Engineer: The target is a putative ferredoxin from Actinomycetes.

Target sequence: MSIRDRLAGIAAPDTDARLAVDRVACEGRGICSELLAPAFTSDEWGYPIVHDEHVDADLGATAIRLCPVRALRWR

Starting binder: SPEGSIIVIAAREHAEIYREFMDEGDEEGMRNTLRIASKIIALASRDQALVILEIARDYGVADVWNVAARHLRENFGVEVPLQQ

Here is the predicted structure of the unmutated complex.
């Protein structure tokens, strides 16, 4: 699978992009806080604390792609 | 370690993608990828950015190298020559 194929279909919506966390699927990997601080930070177990769902579209798409358990999505 | 951070992992992926677009001559793909890489690199610590320099060198992607070099100079006082 090419890198282009891995990027397909993850783009933020054009307006009012909000990044949501599926806390049931989340495994506390800290991905969100490194890419999306200060809007997303981590608790002591590495789970995201969401202060603002409106994140940079490029960084949000990157976080979605890098999450190994696919706990992040646009809504 | 800095090599295992999400910032370095994301930067590596974008350097690889940039190289792929460069090899294909896809200038729009290059611009879009560099925009995203620049946002990722702006988040890097000094040590992460030093690793990103090595990654950019390994992929032969001068534009990504220069983003990391400017970040290091501007935020950490580390002098790194720019590439063509």
């Amino acid at each position: 699978m090419s890198i282009r194929d891995r990027l397909a279909g993850i783009a933020a919506p054009d307006t009012d992009a909000r990044l949501a966390v599926d806390r049931v699927a989340c495994e506390g990997r800290g991905i969100c806080s490194e890419l999306l601080a200060p809007a997303f930070t981590s608790d002591e177990w590495g789970y995201p604390i969401v202060h603002d769902e409106h994140v940079d579209a490029d960084l949000g798409a990157t976080a979605i792609r890098l999450c190994p358990v696919r706990a992040l999505r646009w809504r | 370690s800095p090599e295992g951070s999400i910032i370095v992992i994301a930067a590596r992926e974008h350097a690889e993608i940039y190289r792929e677009f460069m090899d294909e001559g896809d200038e729009e793909g290059m611009r879009n990828t560099l925009r995203i890489a620049s946002k990722i690199i702006a988040l890097a610590s000094r040590d992460q950015a030093l690793v990103i320099l090595e990654i950019a060198r390994d992929y032969g992607v001068a534009d990504v190298w220069n983003v990391a070099a400017r970040h290091l100079r501007e935020n950490f006082g580390v002098e790194v020559p720019l590439q063509q």

Analyst: All structures and outcomes here are computed, with each effect judged from a modelled interface rather than a lab measurement.

Engineer: What does E20W+R35K+K39N do to the binder?

Analyst: Predicted affinity is lower. Binder K39, on helix 2, lies against target D56, D58 and L59 and forms salt bridges with both aspartates, whereas the shorter, neutral N39 holds no lasting contact. K35 keeps the bridge to target D58, and W20 settles against target I3. Losing the lysine at this acidic patch is a plausible cause, though it is not isolated. The starting design remains the current lead.

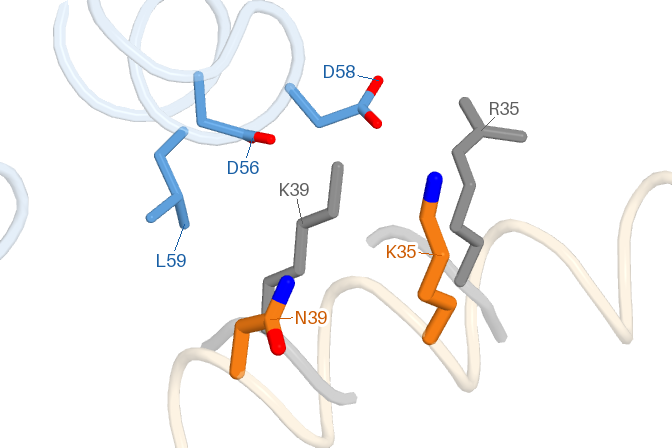
Binder K39N and R35K beside target D56, D58 and L59, with old side chains gray, new ones orange and target residues blue. The close-ups each come from a single predicted structure, whose polar contacts are dashed; the text follows the consensus of the predictions, so the two can differ.

Engineer: How about E20L+A37L?

Analyst: The pair is predicted to be tolerated, with no real change. On helix 1, L20 rests against target I3, which E20 only grazed, while binder position 37 stays out of the interface. The salt bridge from binder E24 to target R4 disappears. A greasier position 20 brings no net gain here, and the current lead stays.

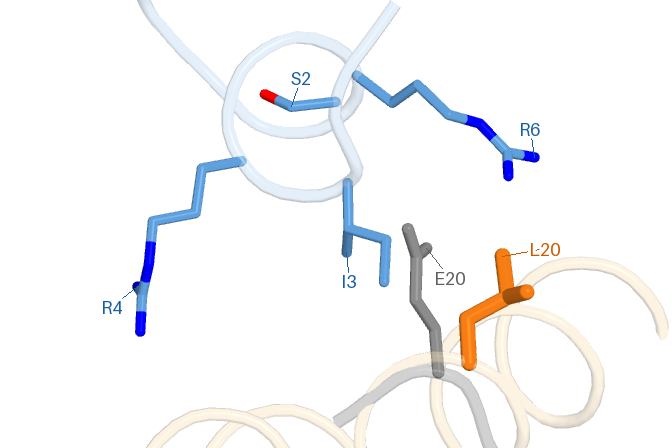
Binder E20L near target S2, I3, R4 and R6.

Engineer: And I6R+D26Y+I40S?

Analyst: This variant is far less likely to bind, by the model, which cannot place it reliably. In the current lead, binder I6 nestles among target I31, E34 and L35, loop residue D26 pairs with target R4, and I40 brushes target L59 and T62. Putting a charge into the largely hydrophobic site around position 6 could be costly, but the variant also gives up an acid and a second isoleucine.

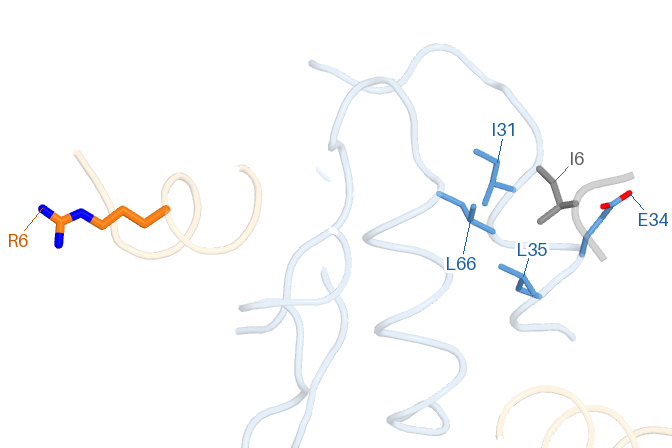
Binder I6R, with the variant laid onto the earlier pose, near target I31, E34, L35 and L66.

Engineer: What happens with S5R+I40W?

Analyst: It is expected to be a weaker binder, so neither substitution is kept. R5 finds no regular partner. W40 covers target L35, L59 and T62 and hydrogen-bonds to T62, but binder L43 loses target L35, K39 loses target L59, and I6 loses its backbone hydrogen bond to target E34. The bulky ring may be displacing useful neighbors.

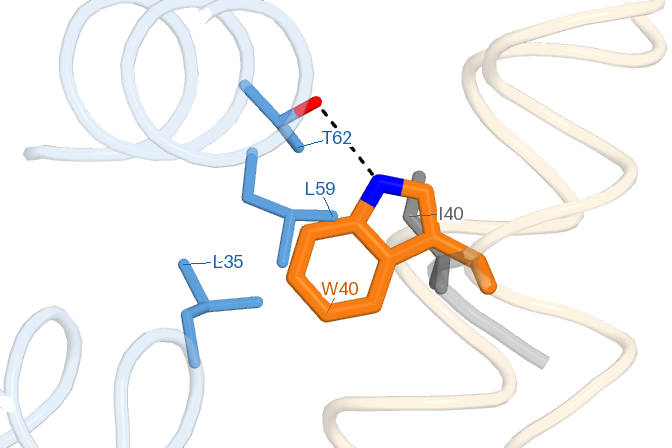
Binder I40W with target L35, L59 and T62.

Engineer: Where does E13Q+R35K leave things?

Analyst: Predicted affinity is about the same, and the current lead stands. Binder E13, on helix 1, has a salt bridge with target R65, while neutral Q13 only skims R65 and L66. K35 again bridges to target D58. This suggests that the E13 bridge is dispensable in this design and that either positive residue serves at 35.

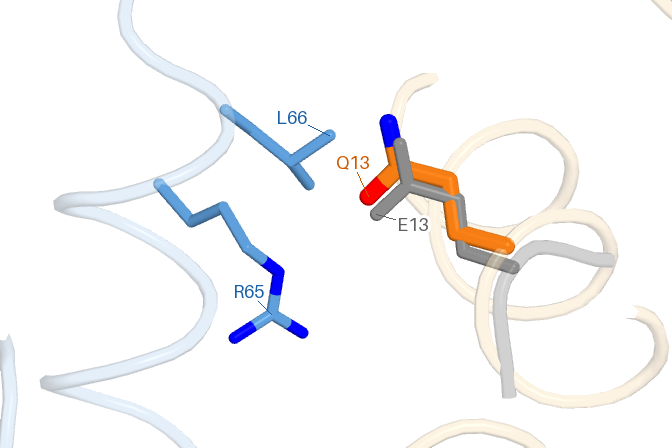
Binder E13Q beside target R65 and L66.

Engineer: What about I6M+E16K?

Analyst: This step is predicted to be advantageous, and it becomes the current lead. M6 retains the contacts with target I31, E34 and L35, including the backbone hydrogen bond, and also reaches L66. Binder A10 now meets target L35, and H14 meets target T62. K16 has no consistent partner, so the likelier explanation is that long, flexible methionine fills the hydrophobic site better, although the two are not separated.

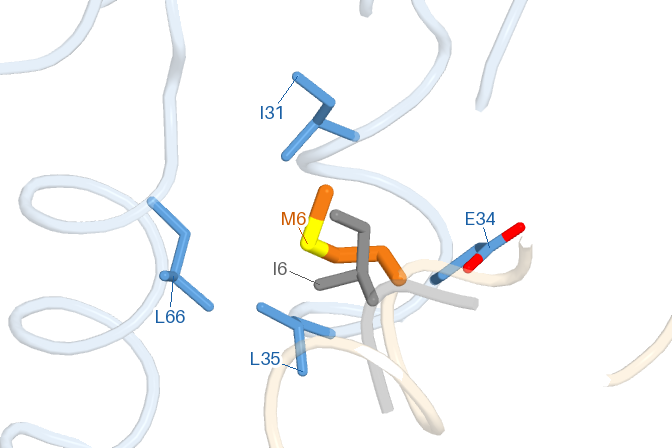
Binder I6M among target I31, E34, L35 and L66.

Engineer: How does E13M+I40T fare?

Analyst: Predicted affinity is much lower, and both are dropped. M13 lies against target R65 and L66, which E13 hardly touches in the current lead. However, binder I40 rests on target L35, and the smaller, more polar T40 scarcely reaches it. Binder A10 loses L35 too. Thinner hydrophobic cover over that leucine may outweigh whatever methionine adds.

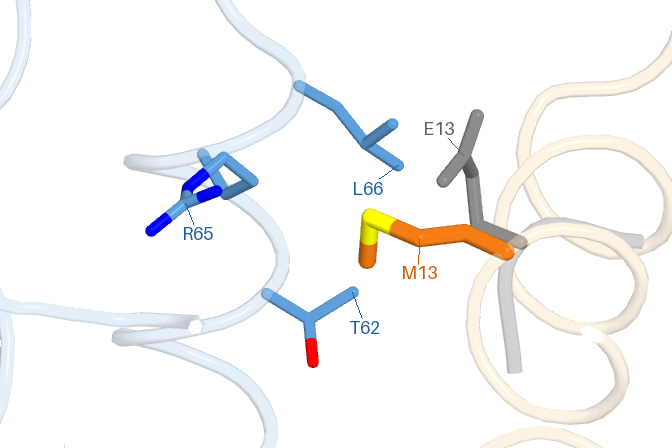
Binder E13M near target T62, R65 and L66.

Engineer: What comes of A10S+N32D+E79D?

Analyst: The result is expected to be a stronger binder, and all three carry forward. On helix 2, N32 had no stable contact, but D32 forms a salt bridge with target R4. S10 sits against target L35 as alanine did, and D79 stays off the target. Binder E13 also gains a bridge to target R6, though K16 now lies near that same positive charge. Better pairing with the target's arginines is a reasonable inference.

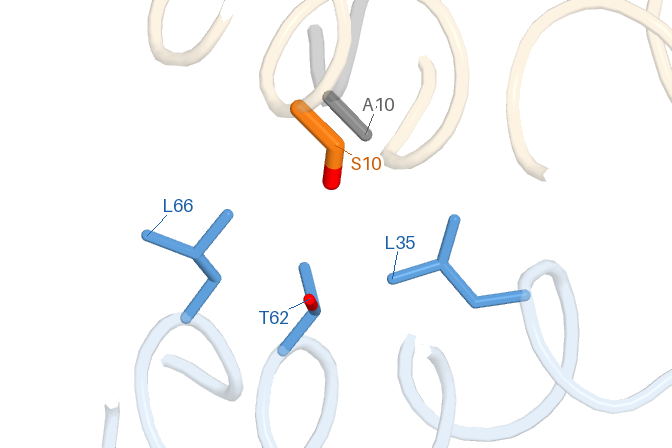
Binder A10S with target L35, T62 and L66.

Engineer: And with I7V+Q48K added?

Analyst: The design is more likely to bind, by the model, and takes over as the current lead. V7 leans on target E34 just as I7 did. On helix 3, Q48 made no lasting contact, whereas K48 forms a salt bridge with E34. Binder E13 also tucks against target R65. The new charge pair is the most apparent explanation, though valine may contribute.

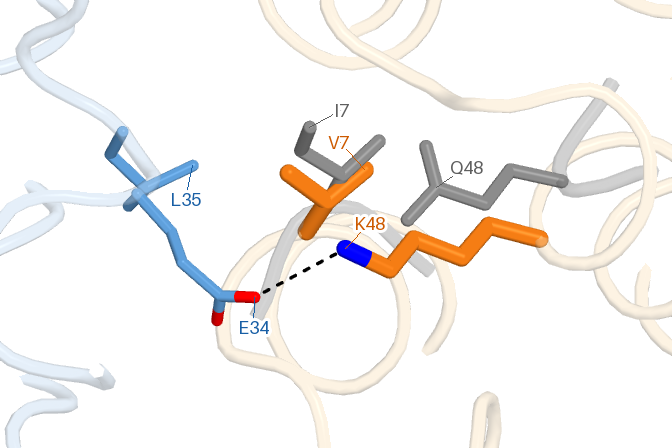
Binder I7V and Q48K beside target E34 and L35.

Engineer: What is the effect of D32L+L43V?

Analyst: It is predicted to be severely damaging. L32 touches target L7 but cannot form the salt bridge with R4. Binder L43, on helix 2, presses on target L35, which the shorter V43 only grazes. Binder E13 also loses its hold on target R65. Either the missing charge or the shortened reach could be responsible, and the current lead keeps both residues.

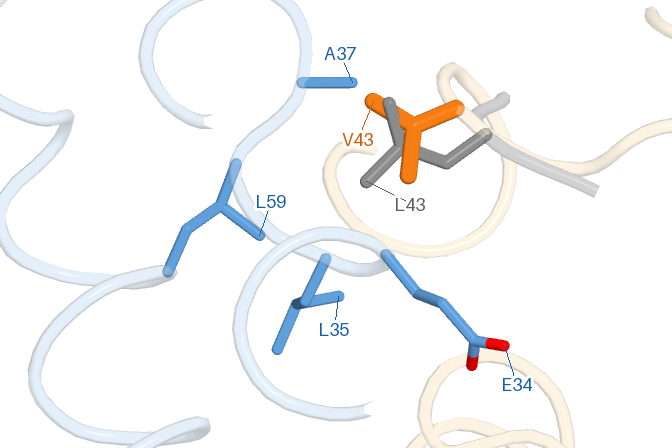
Binder L43V near target E34, L35, A37 and L59.

Engineer: How does the model see V7K+S10F+K16N?

Analyst: As much less likely to bind, so the current lead holds. K7 trades valine's packing for a hydrogen bond to the backbone of target E34. F10 spreads over target L35, T62 and L66, while binder M6 loses target L66 and C67, which suggests that the ring crowds the methionine. N16 removes a positive charge near target R6, but any benefit is hidden.

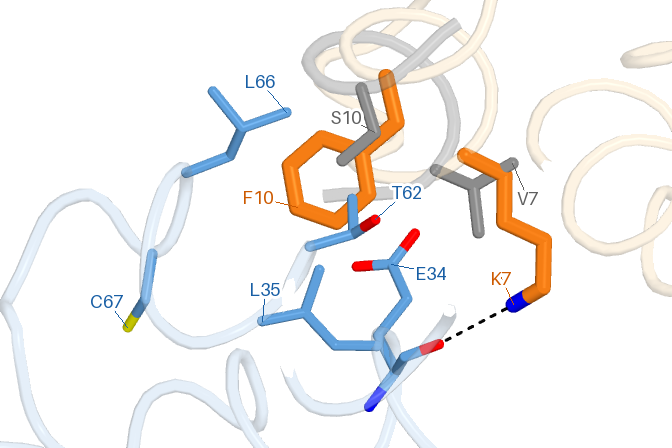
Binder S10F and V7K with target E34, L35, T62, L66 and C67.

Engineer: What about K16L+I36V?

Analyst: Predicted affinity falls sharply, and the pair is set aside. L16 removes the like charge near target R6 but makes no regular contact. Binder I36, on helix 2, spans target L7 and D58, whereas V36, one carbon smaller, keeps only D58. Binder I40 also slips off target L35. The lost hydrophobic contact with L7 is a likely contributor.

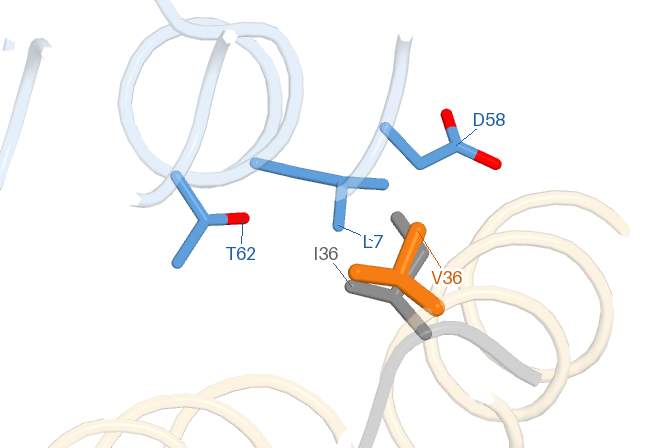
Binder I36V with target L7, D58 and T62.

Engineer: And F21L+I36L?

Analyst: This is expected to be a far weaker binder than the current lead. Binder F21, on helix 1, lies across target I3 and R4, while L21 merely brushes target M1. L36 keeps target D58 but loses L7, despite being the same size as isoleucine. Both replacements are hydrophobic, so shape appears to matter, though their effects cannot be told apart.

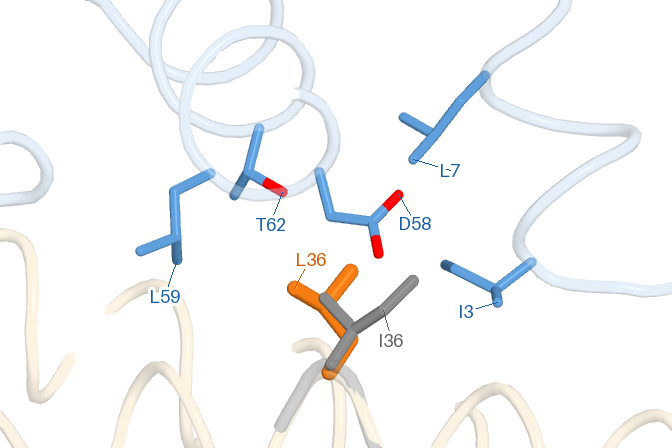
Binder I36L near target I3, L7, D58, L59 and T62.

Engineer: What does E13G+I17V give?

Analyst: A much lower predicted affinity, leaving the current lead in place. In that design, binder E13 bridges to target R6 and R65 and lies against R65 and L66. Glycine offers none of this and may loosen helix 1. Binder I17 touches target R6 and L7, but V17 reaches only R6, and binder I36 loses L7 as well. Both substitutions remove contacts, so either could account for the drop.

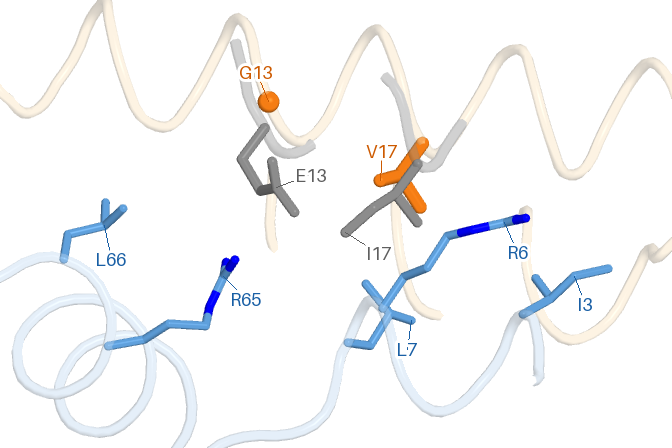
Binder I17V and E13G with target I3, R6, L7, R65 and L66.

Engineer: How about H14F+I36V?

Analyst: The combination is predicted to be strongly damaging and is not adopted. Binder H14 only skims target L7 and T62, while F14 settles against target I3 and T62. Yet V36 again misses L7, and binder I17 loses it too. The added ring does not make up the deficit and may itself disturb the fit.

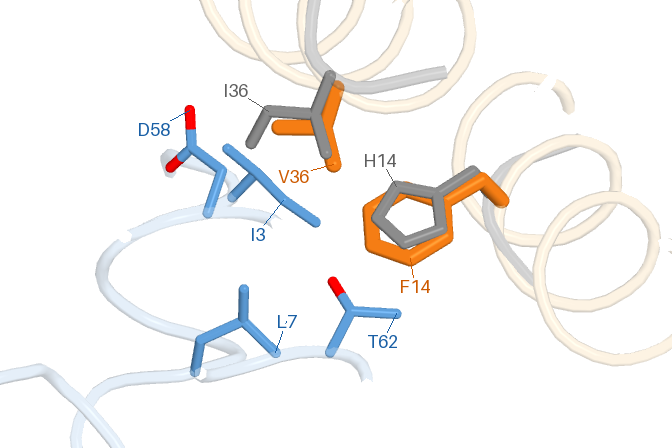
Binder I36V and H14F with target I3, L7, D58 and T62.

Engineer: What happens with S5K+E28H+I36N?

Analyst: It is far less likely to bind, by the model, and no dependable complex emerges. In the current lead, binder S5 is only marginally in touch with target E34, as is E28 with target R4, while I36 sits against target L7 and D58. Polar asparagine seems a poor partner for that leucine. Every variant at 36 fares badly, although each carries another substitution.

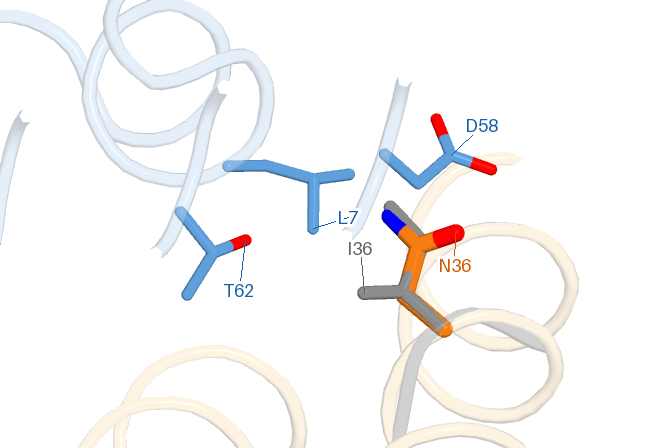
Binder I36N, with the variant laid onto the earlier pose, near target L7, D58 and T62.

Engineer: Which design is best overall?

Analyst: The current lead, which is the starting binder with I6M+I7V+A10S+E16K+N32D+Q48K+E79D. It is expected to be a much stronger binder than the start, and its interface is modelled with confidence.

Final binder: SPEGSMVVISAREHAKIYREFMDEGDEEGMRDTLRIASKIIALASRDKALVILEIARDYGVADVWNVAARHLRENFGVDVPLQQ

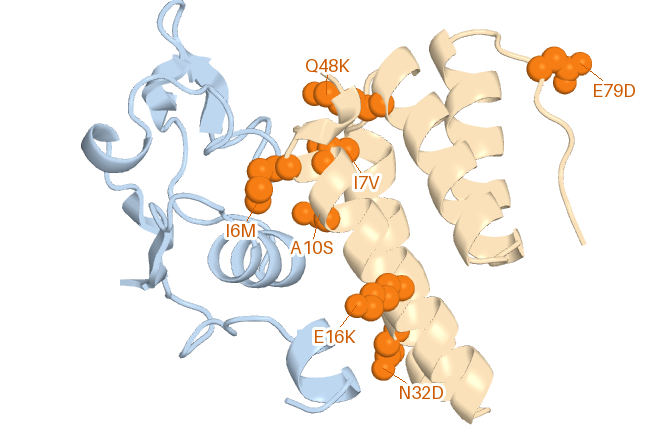
The whole final complex, with the target pale blue, the binder pale orange and side chains that differ from the start as orange spheres.

Engineer: So what does this target want from a binder?

Analyst: The predictions favor close fits to two hydrophobic patches, bearing in mind that no substitution appears alone. Around target I31, L35 and L66, they favor a flexible methionine at binder position 6, a small residue at 10, and I40 and L43 covering the target's L35. Around target I3 and L7, they favor isoleucine at binder positions 17 and 36 and an aromatic ring at 21.

They also favor complementary charges around these patches: binder D32 for target R4, E13 and E20 for target R6, and E13 for target R65. On the acidic side, binder K39 faces target D56 and D58, an arginine or lysine at 35 also meets D58, and K48 pairs with target E34.

The predictions argue against a charge at binder position 6, large rings at 10, 14 or 40, shorter or polar replacements in the hydrophobic patches, and removing the charge at 32 or 39. A substitution that gains contacts of its own can still accompany lower predicted affinity when its neighbors lose theirs.